# Minibinder variants against an HP0268 domain-containing protein

Target, an HP0268 domain-containing protein: MTLKLAKQTKTAKQKTITLEEMEKELAKNNGQKIFYFDHDNPHKDMKAVIEHFEDEGYSVYFKEVRFGLDENDYLYEVHIL

Starting minibinder: SAKMQIFAAIRNPSPENRKLIEEKLRIFIAIARGTGDYNYSPETRRQAVNDLRQFVDEIRSSGTQDPEILAIGRRLERVIAEVEAELAQ

A model of the two together, with the target as the first chain:
Amino acid sequence: MTLKLAKQTKTAKQKTITLEEMEKELAKNNGQKIFYFDHDNPHKDMKAVIEHFEDEGYSVYFKEVRFGLDENDYLYEVHIL
Amino acid sequence: SAKMQIFAAIRNPSPENRKLIEEKLRIFIAIARGTGDYNYSPETRRQAVNDLRQFVDEIRSSGTQDPEILAIGRRLERVIAEVEAELAQ
């Protein structure tokens, strides 16, 4: 499963991450990290990410973060610990 | 995971593990209280309260007599009660 990471600017290249890469990032950060995902990720994929890490014994906290007035000016924050 | 590290440390208290518990618990407590950059929804804050309850339950089931671990448990019970009262409003 591959997820779209939040863009830092409108002109930034779309970067992606896999669940395996997220696991490696968590290991590097003592089992805890905040990930930011683009709103273009399907809602079912965001749910699958949450369920995957919950099944592995993590607590997963999710929220939408709004940064502008346009209907698409938001991103997903996923805190895994 | 930080959650699993806390569970393991409760069962095997040491100066290092008590410090680990304190460091990791600050994050769970901050999420439950919704303070600082942790402005989560009430539903998400309830998830954190449930995680704090699991830590209390682990302390109780461990049978520990370590006074610092027991004090952590009492602190968590106070935080849980405060946040639940706040969310019930």

All structures here are models, and every effect on binding is a prediction drawn from them.

Variant 1. S1L with N39Y is predicted to hurt binding badly. In the parent, initially the starting design, N-terminal S1 rests against target Y58 and loop residue N39 hydrogen-bonds to target K63. Both small polar side chains become bulkier and more hydrophobic, but the complex cannot be modeled reliably, so the loss cannot be traced to either.

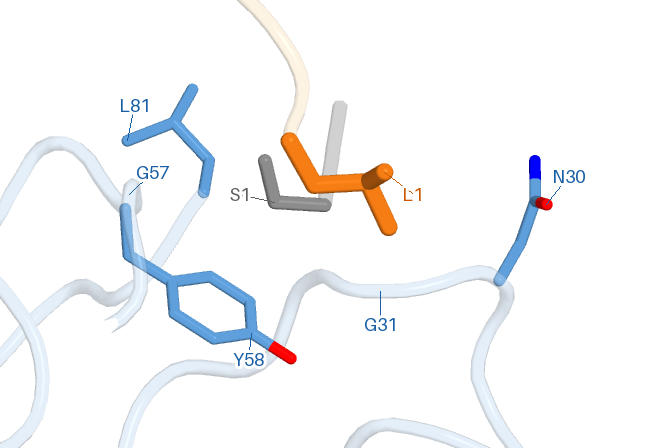
S1L near target G57, Y58 and L81, with the old side chain gray, the new one orange and target residues blue. These views use one predicted model apiece and draw its polar contacts as dashes; the text goes by what most predictions agree on, which may be fewer bonds.

Variant 2. Carrying I27V, the binder probably binds about as well as the parent. This helix 2 position touches target L81 with either side chain, so isoleucine's extra carbon appears to add little. The parent is unchanged.

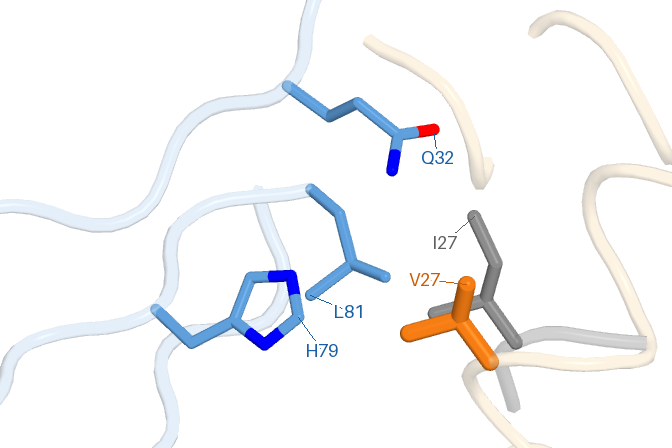
I27V beside target Q32, H79 and L81.

Variant 3. Against the parent, F28M with A48H loses on predicted affinity. F28 in helix 2 lies against target S59, Y61 and L81, and A48 in helix 3 also meets Y61. Methionine gives up a rigid ring, and histidine may crowd a spot that suits alanine. With no dependable model of the complex, both explanations are tentative.

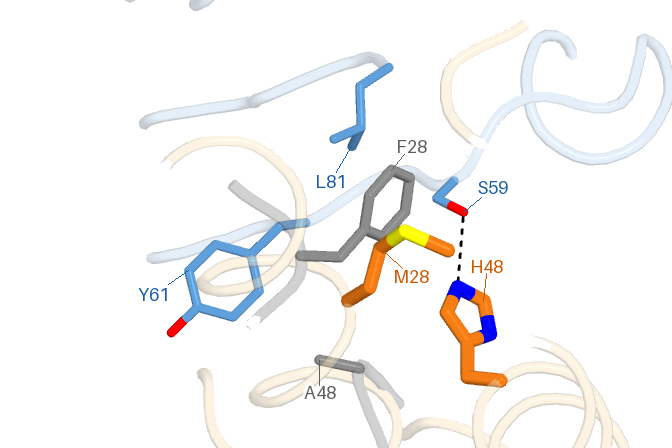
F28M and A48H with target S59, Y61 and L81.

Variant 4. Swapping in Y40V and D51L is expected to leave a much weaker binder. Loop residue Y40 lies against target Y61 and K63 and hydrogen-bonds to E77, while D51 in helix 3 hydrogen-bonds to target S59 and Y61. Neither aliphatic replacement can form such bonds, a plausible cause of the loss, though the variant's placement on the target is uncertain.

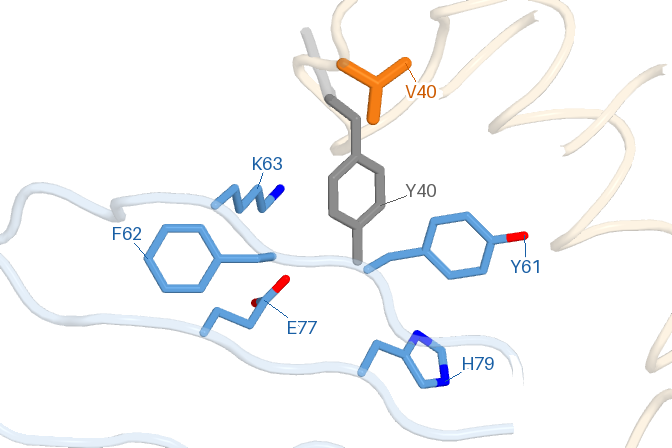
Y40V near target Y61, K63 and E77.

Variant 5. With A2W included, the binder should outbind the parent. A2 in helix 1 touches only target L81. Tryptophan keeps that contact, reaches target Q32 and hydrogen-bonds to the backbone of target N30. Its broad ring and NH donor seem well suited to this junction of loop and strand. Binder T44 also gains a hydrogen bond to the backbone of target F62. This variant becomes the parent.

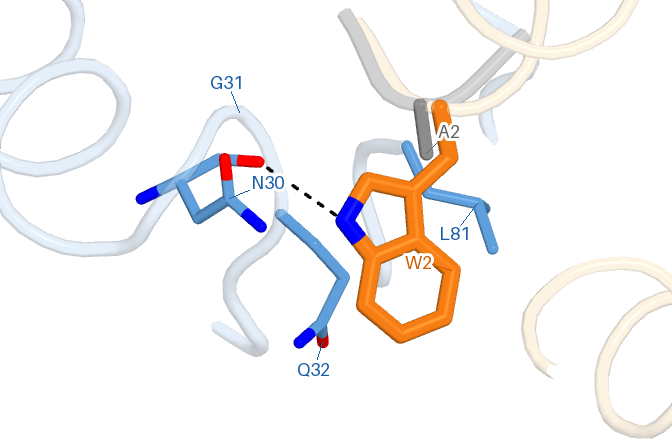
A2W among target N30, Q32 and L81.

Variant 6. W2L with A48L reads as a large predicted loss for binding. Leucine cannot supply the hydrogen bond from W2 to target N30, and at position 48 it adds bulk where alanine already meets target Y61. Either could be responsible, and no trustworthy bound arrangement emerges.

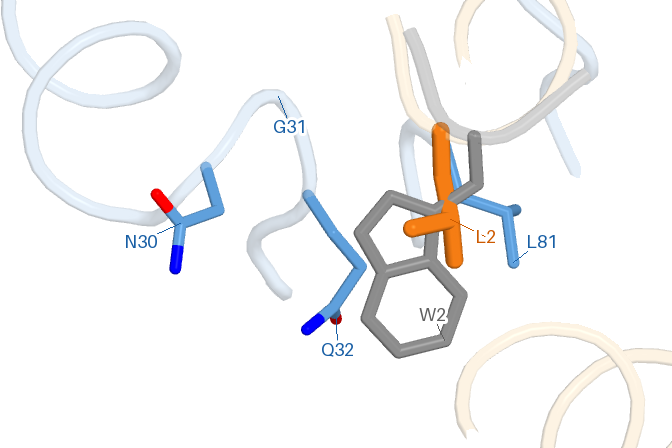
W2L near target N30, Q32 and L81.

Variant 7. In the models, M4L with F28V hurts binding severely. M4 in helix 1 only grazes target E56 and G57, whereas F28 spans target S59, Y61 and L81. Valine is shorter and less at home in a helix, making F28V the likelier culprit, but the mutations are not separated and the complex is poorly defined.

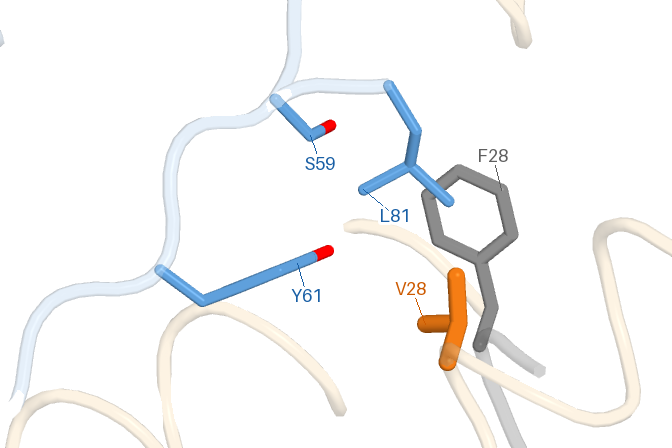
F28V facing target S59, Y61 and L81.

Variant 8. Carrying S1F and I31Y, the binder is probably far weaker than the parent. F1 still touches target Y58 but lacks the hydrogen bond that S1 now makes to the backbone of target G57. In helix 2, Y31 keeps isoleucine's contact with target Y61 and adds packing and a hydrogen bond with target H79. Elsewhere, binder F28, N39 and Y40 lose their links to target S59, K63 and Y61, respectively. The losses apparently outweigh the new contact.

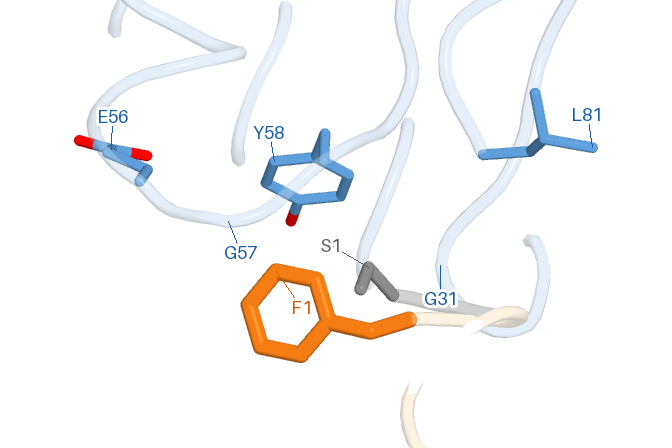
S1F beside target G57 and Y58.

Variant 9. Against the parent, S1T with Y40W loses heavily on predicted affinity. Threonine retains a hydroxyl but adds a branch near target G57 and Y58. Y40 fits against target Y61, F62 and K63 and bonds to E77, a geometry that the larger tryptophan may not reproduce. The modeled complex is too uncertain to tell.

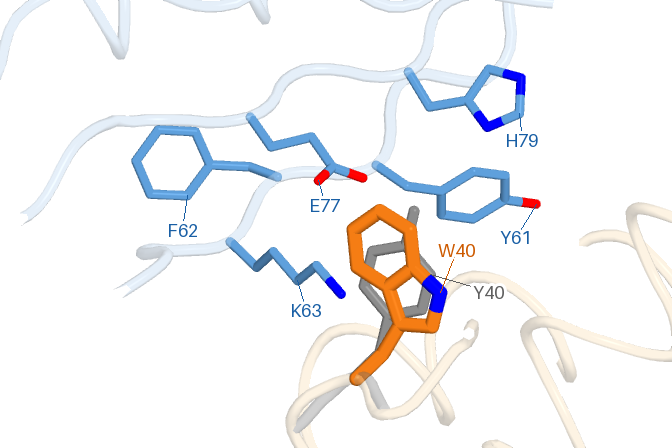
Y40W near target Y61, F62, K63 and E77.

Variant 10. Swapping in R26Q and I31Y is expected to give a stronger binder. Position 26 in helix 2 has no lasting target contact before or after. Y31 again extends from target Y61 to H79, offering a ring for packing and a hydroxyl for hydrogen bonding. The gain comes although binder F28 loses target Y61 and binder N39 loses its bond to target K63. Y31 is the more obvious contributor, though R26Q may matter, and the contrast with variant 8 casts suspicion on S1F. Both mutations enter the parent.

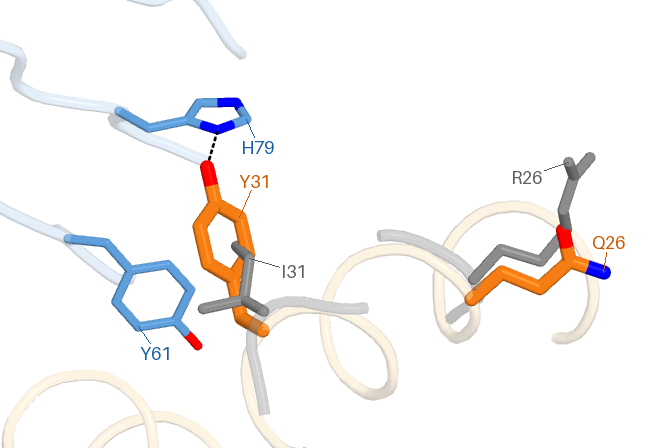
I31Y and R26Q, with target Y61 and H79.

Variant 11. With G73A included, the binder should underperform the parent. This helix 4 position makes no persistent contact with the target as either residue, so contacts do not explain the loss. Alanine usually favors helices, but its methyl group might disturb the binder's own packing here.

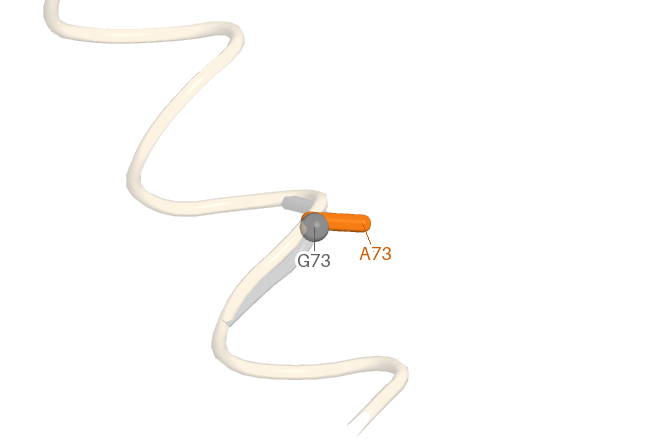
G73A, with no target residue close enough to draw.

Variant 12. Reverting with W2A and Y31I amounts to a large predicted loss for binding. A2 keeps target L81 and forms a backbone-to-backbone hydrogen bond with target G31, but gives up N30 and Q32. I31 keeps target Y61 but loses H79. Binder S1 also loses its bond to target G57, and a new one from binder K3 to target S59 does not compensate. The result fits the idea that the aromatics' longer reach matters.

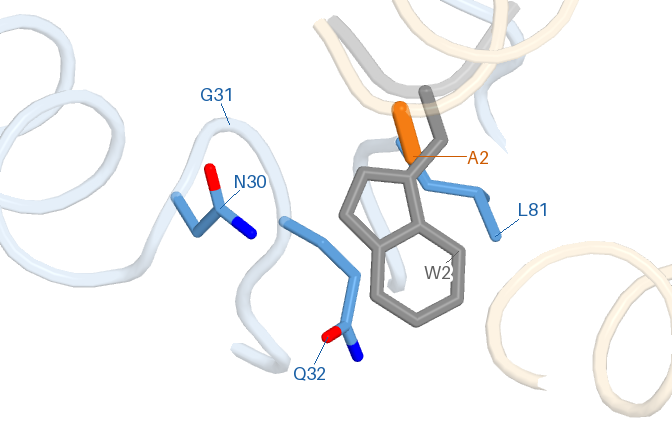
W2A with target N30, G31, Q32 and L81.

Variant 13. M4R with Y31I is computed to hurt binding. M4 now sits against target G57, which arginine only brushes, and I31 again falls short of target H79. Binder F28 regains target Y61 and the backbone of binder D37 bonds to target K63, but the hydrogen bonds from S1 to target G57 and from Y40 to target E77 disappear. This is consistent with a role for Y31, though M4R may share the blame.

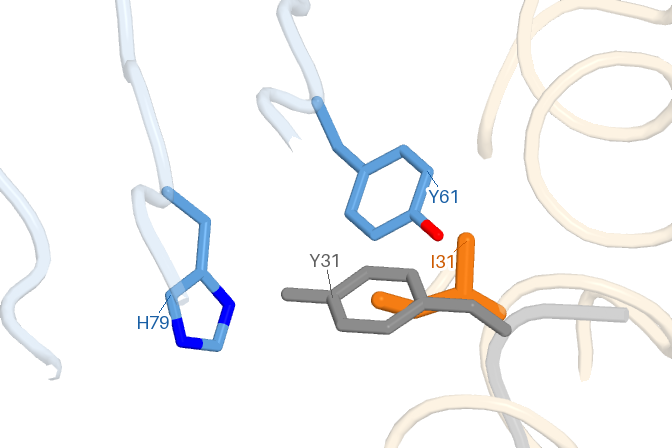
Y31I beside target Y61 and H79.

Variant 14. Carrying T44V, the binder is probably no different in affinity from the parent. The similarly shaped threonine and valine both contact target Y61 from helix 3, suggesting that the hydroxyl is dispensable. New hydrogen bonds from binder Q5 to target N30 and from binder Q47 to the backbone of target V60 bring no clear benefit. The parent keeps T44.

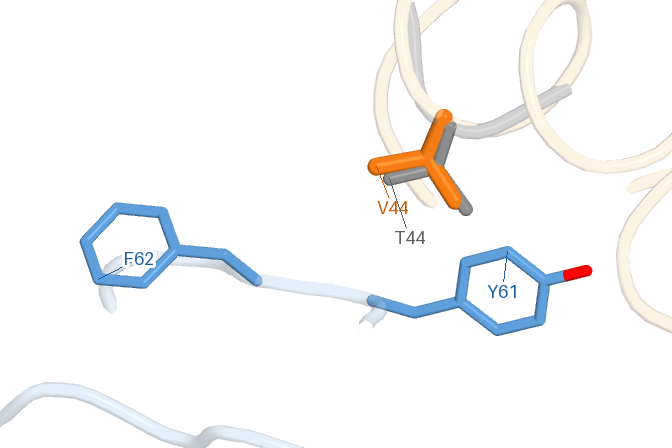
T44V next to target Y61 and F62.

Variant 15. Against the parent, W2Y with F28L loses by a wide margin on predicted affinity. Y2 touches target Y58 and L81, giving up N30 and Q32, while L28 keeps target L81 and adds Y61. The binder's N-terminus shifts: S1 leaves target G57 and Y58 to bond with the backbone of E56, and K3 replaces M4 against G57. Binder Q47 gains a bond to the backbone of target V60. Tyrosine may be unable to anchor helix 1 as tryptophan does, though F28L could also contribute.

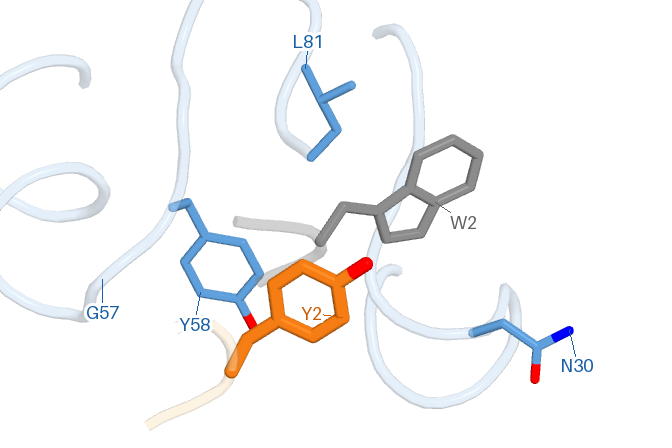
W2Y with target N30, G57, Y58 and L81, the old binder superimposed on the new pose.

Variant 16. Swapping in T35E and S41G is expected to strengthen binding. Both lie in the loop between helices 2 and 3, and neither position holds a steady target contact before or after. The only contact change is that binder I27 leaves target L81, which does not explain the gain. Glycine might ease the backbone next to Y40, or glutamate might improve the electrostatics. Both mutations are kept.

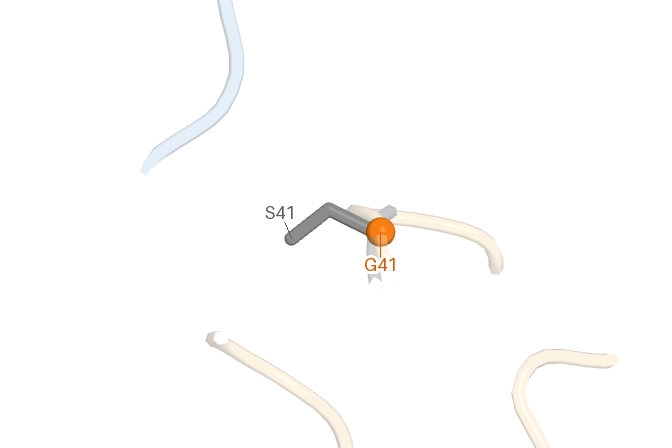
S41G, with no target residue near enough to be shown.

Variant 16 is the best design overall. It carries A2W, R26Q, I31Y, T35E and S41G, has a confidently modeled interface and is predicted to bind far better than the starting design.

Final sequence: SWKMQIFAAIRNPSPENRKLIEEKLQIFIAYARGEGDYNYGPETRRQAVNDLRQFVDEIRSSGTQDPEILAIGRRLERVIAEVEAELAQ

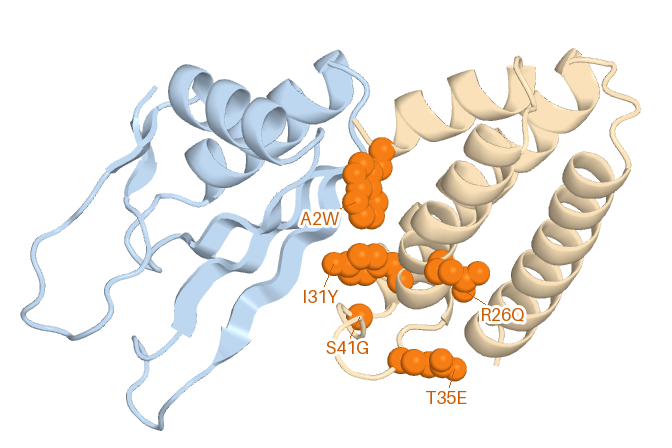
The final complex, with the target pale blue, the binder pale orange and side chains that differ from the start as orange spheres.

The predictions favor a binder that covers the target's strand surface around Y61, H79 and L81 and hydrogen-bonds along its edges. Tryptophan at binder position 2 has the clearest support, packing against target Q32 and L81 while bonding to the N30 backbone. Tyrosine appears preferable at position 31, where it bridges target Y61 and H79. Binder T44, Q47 and A48 also surround target Y61, and F28 covers target L81. The polar anchors include S1 to the target G57 backbone, Y40 to target E77 and D51 to target S59 and Y61, with backbone-mediated bonds joining binder Q5 to target N30 and binder N39 to target K63.

The models argue against enlarging S1 or A48, or replacing W2, M4, F28, Y40 or D51, although those losses all come from paired mutations. Valine is tolerated at positions 27 and 44. Away from the interface, the predictions favor keeping G73 and adopting E35 and G41 together.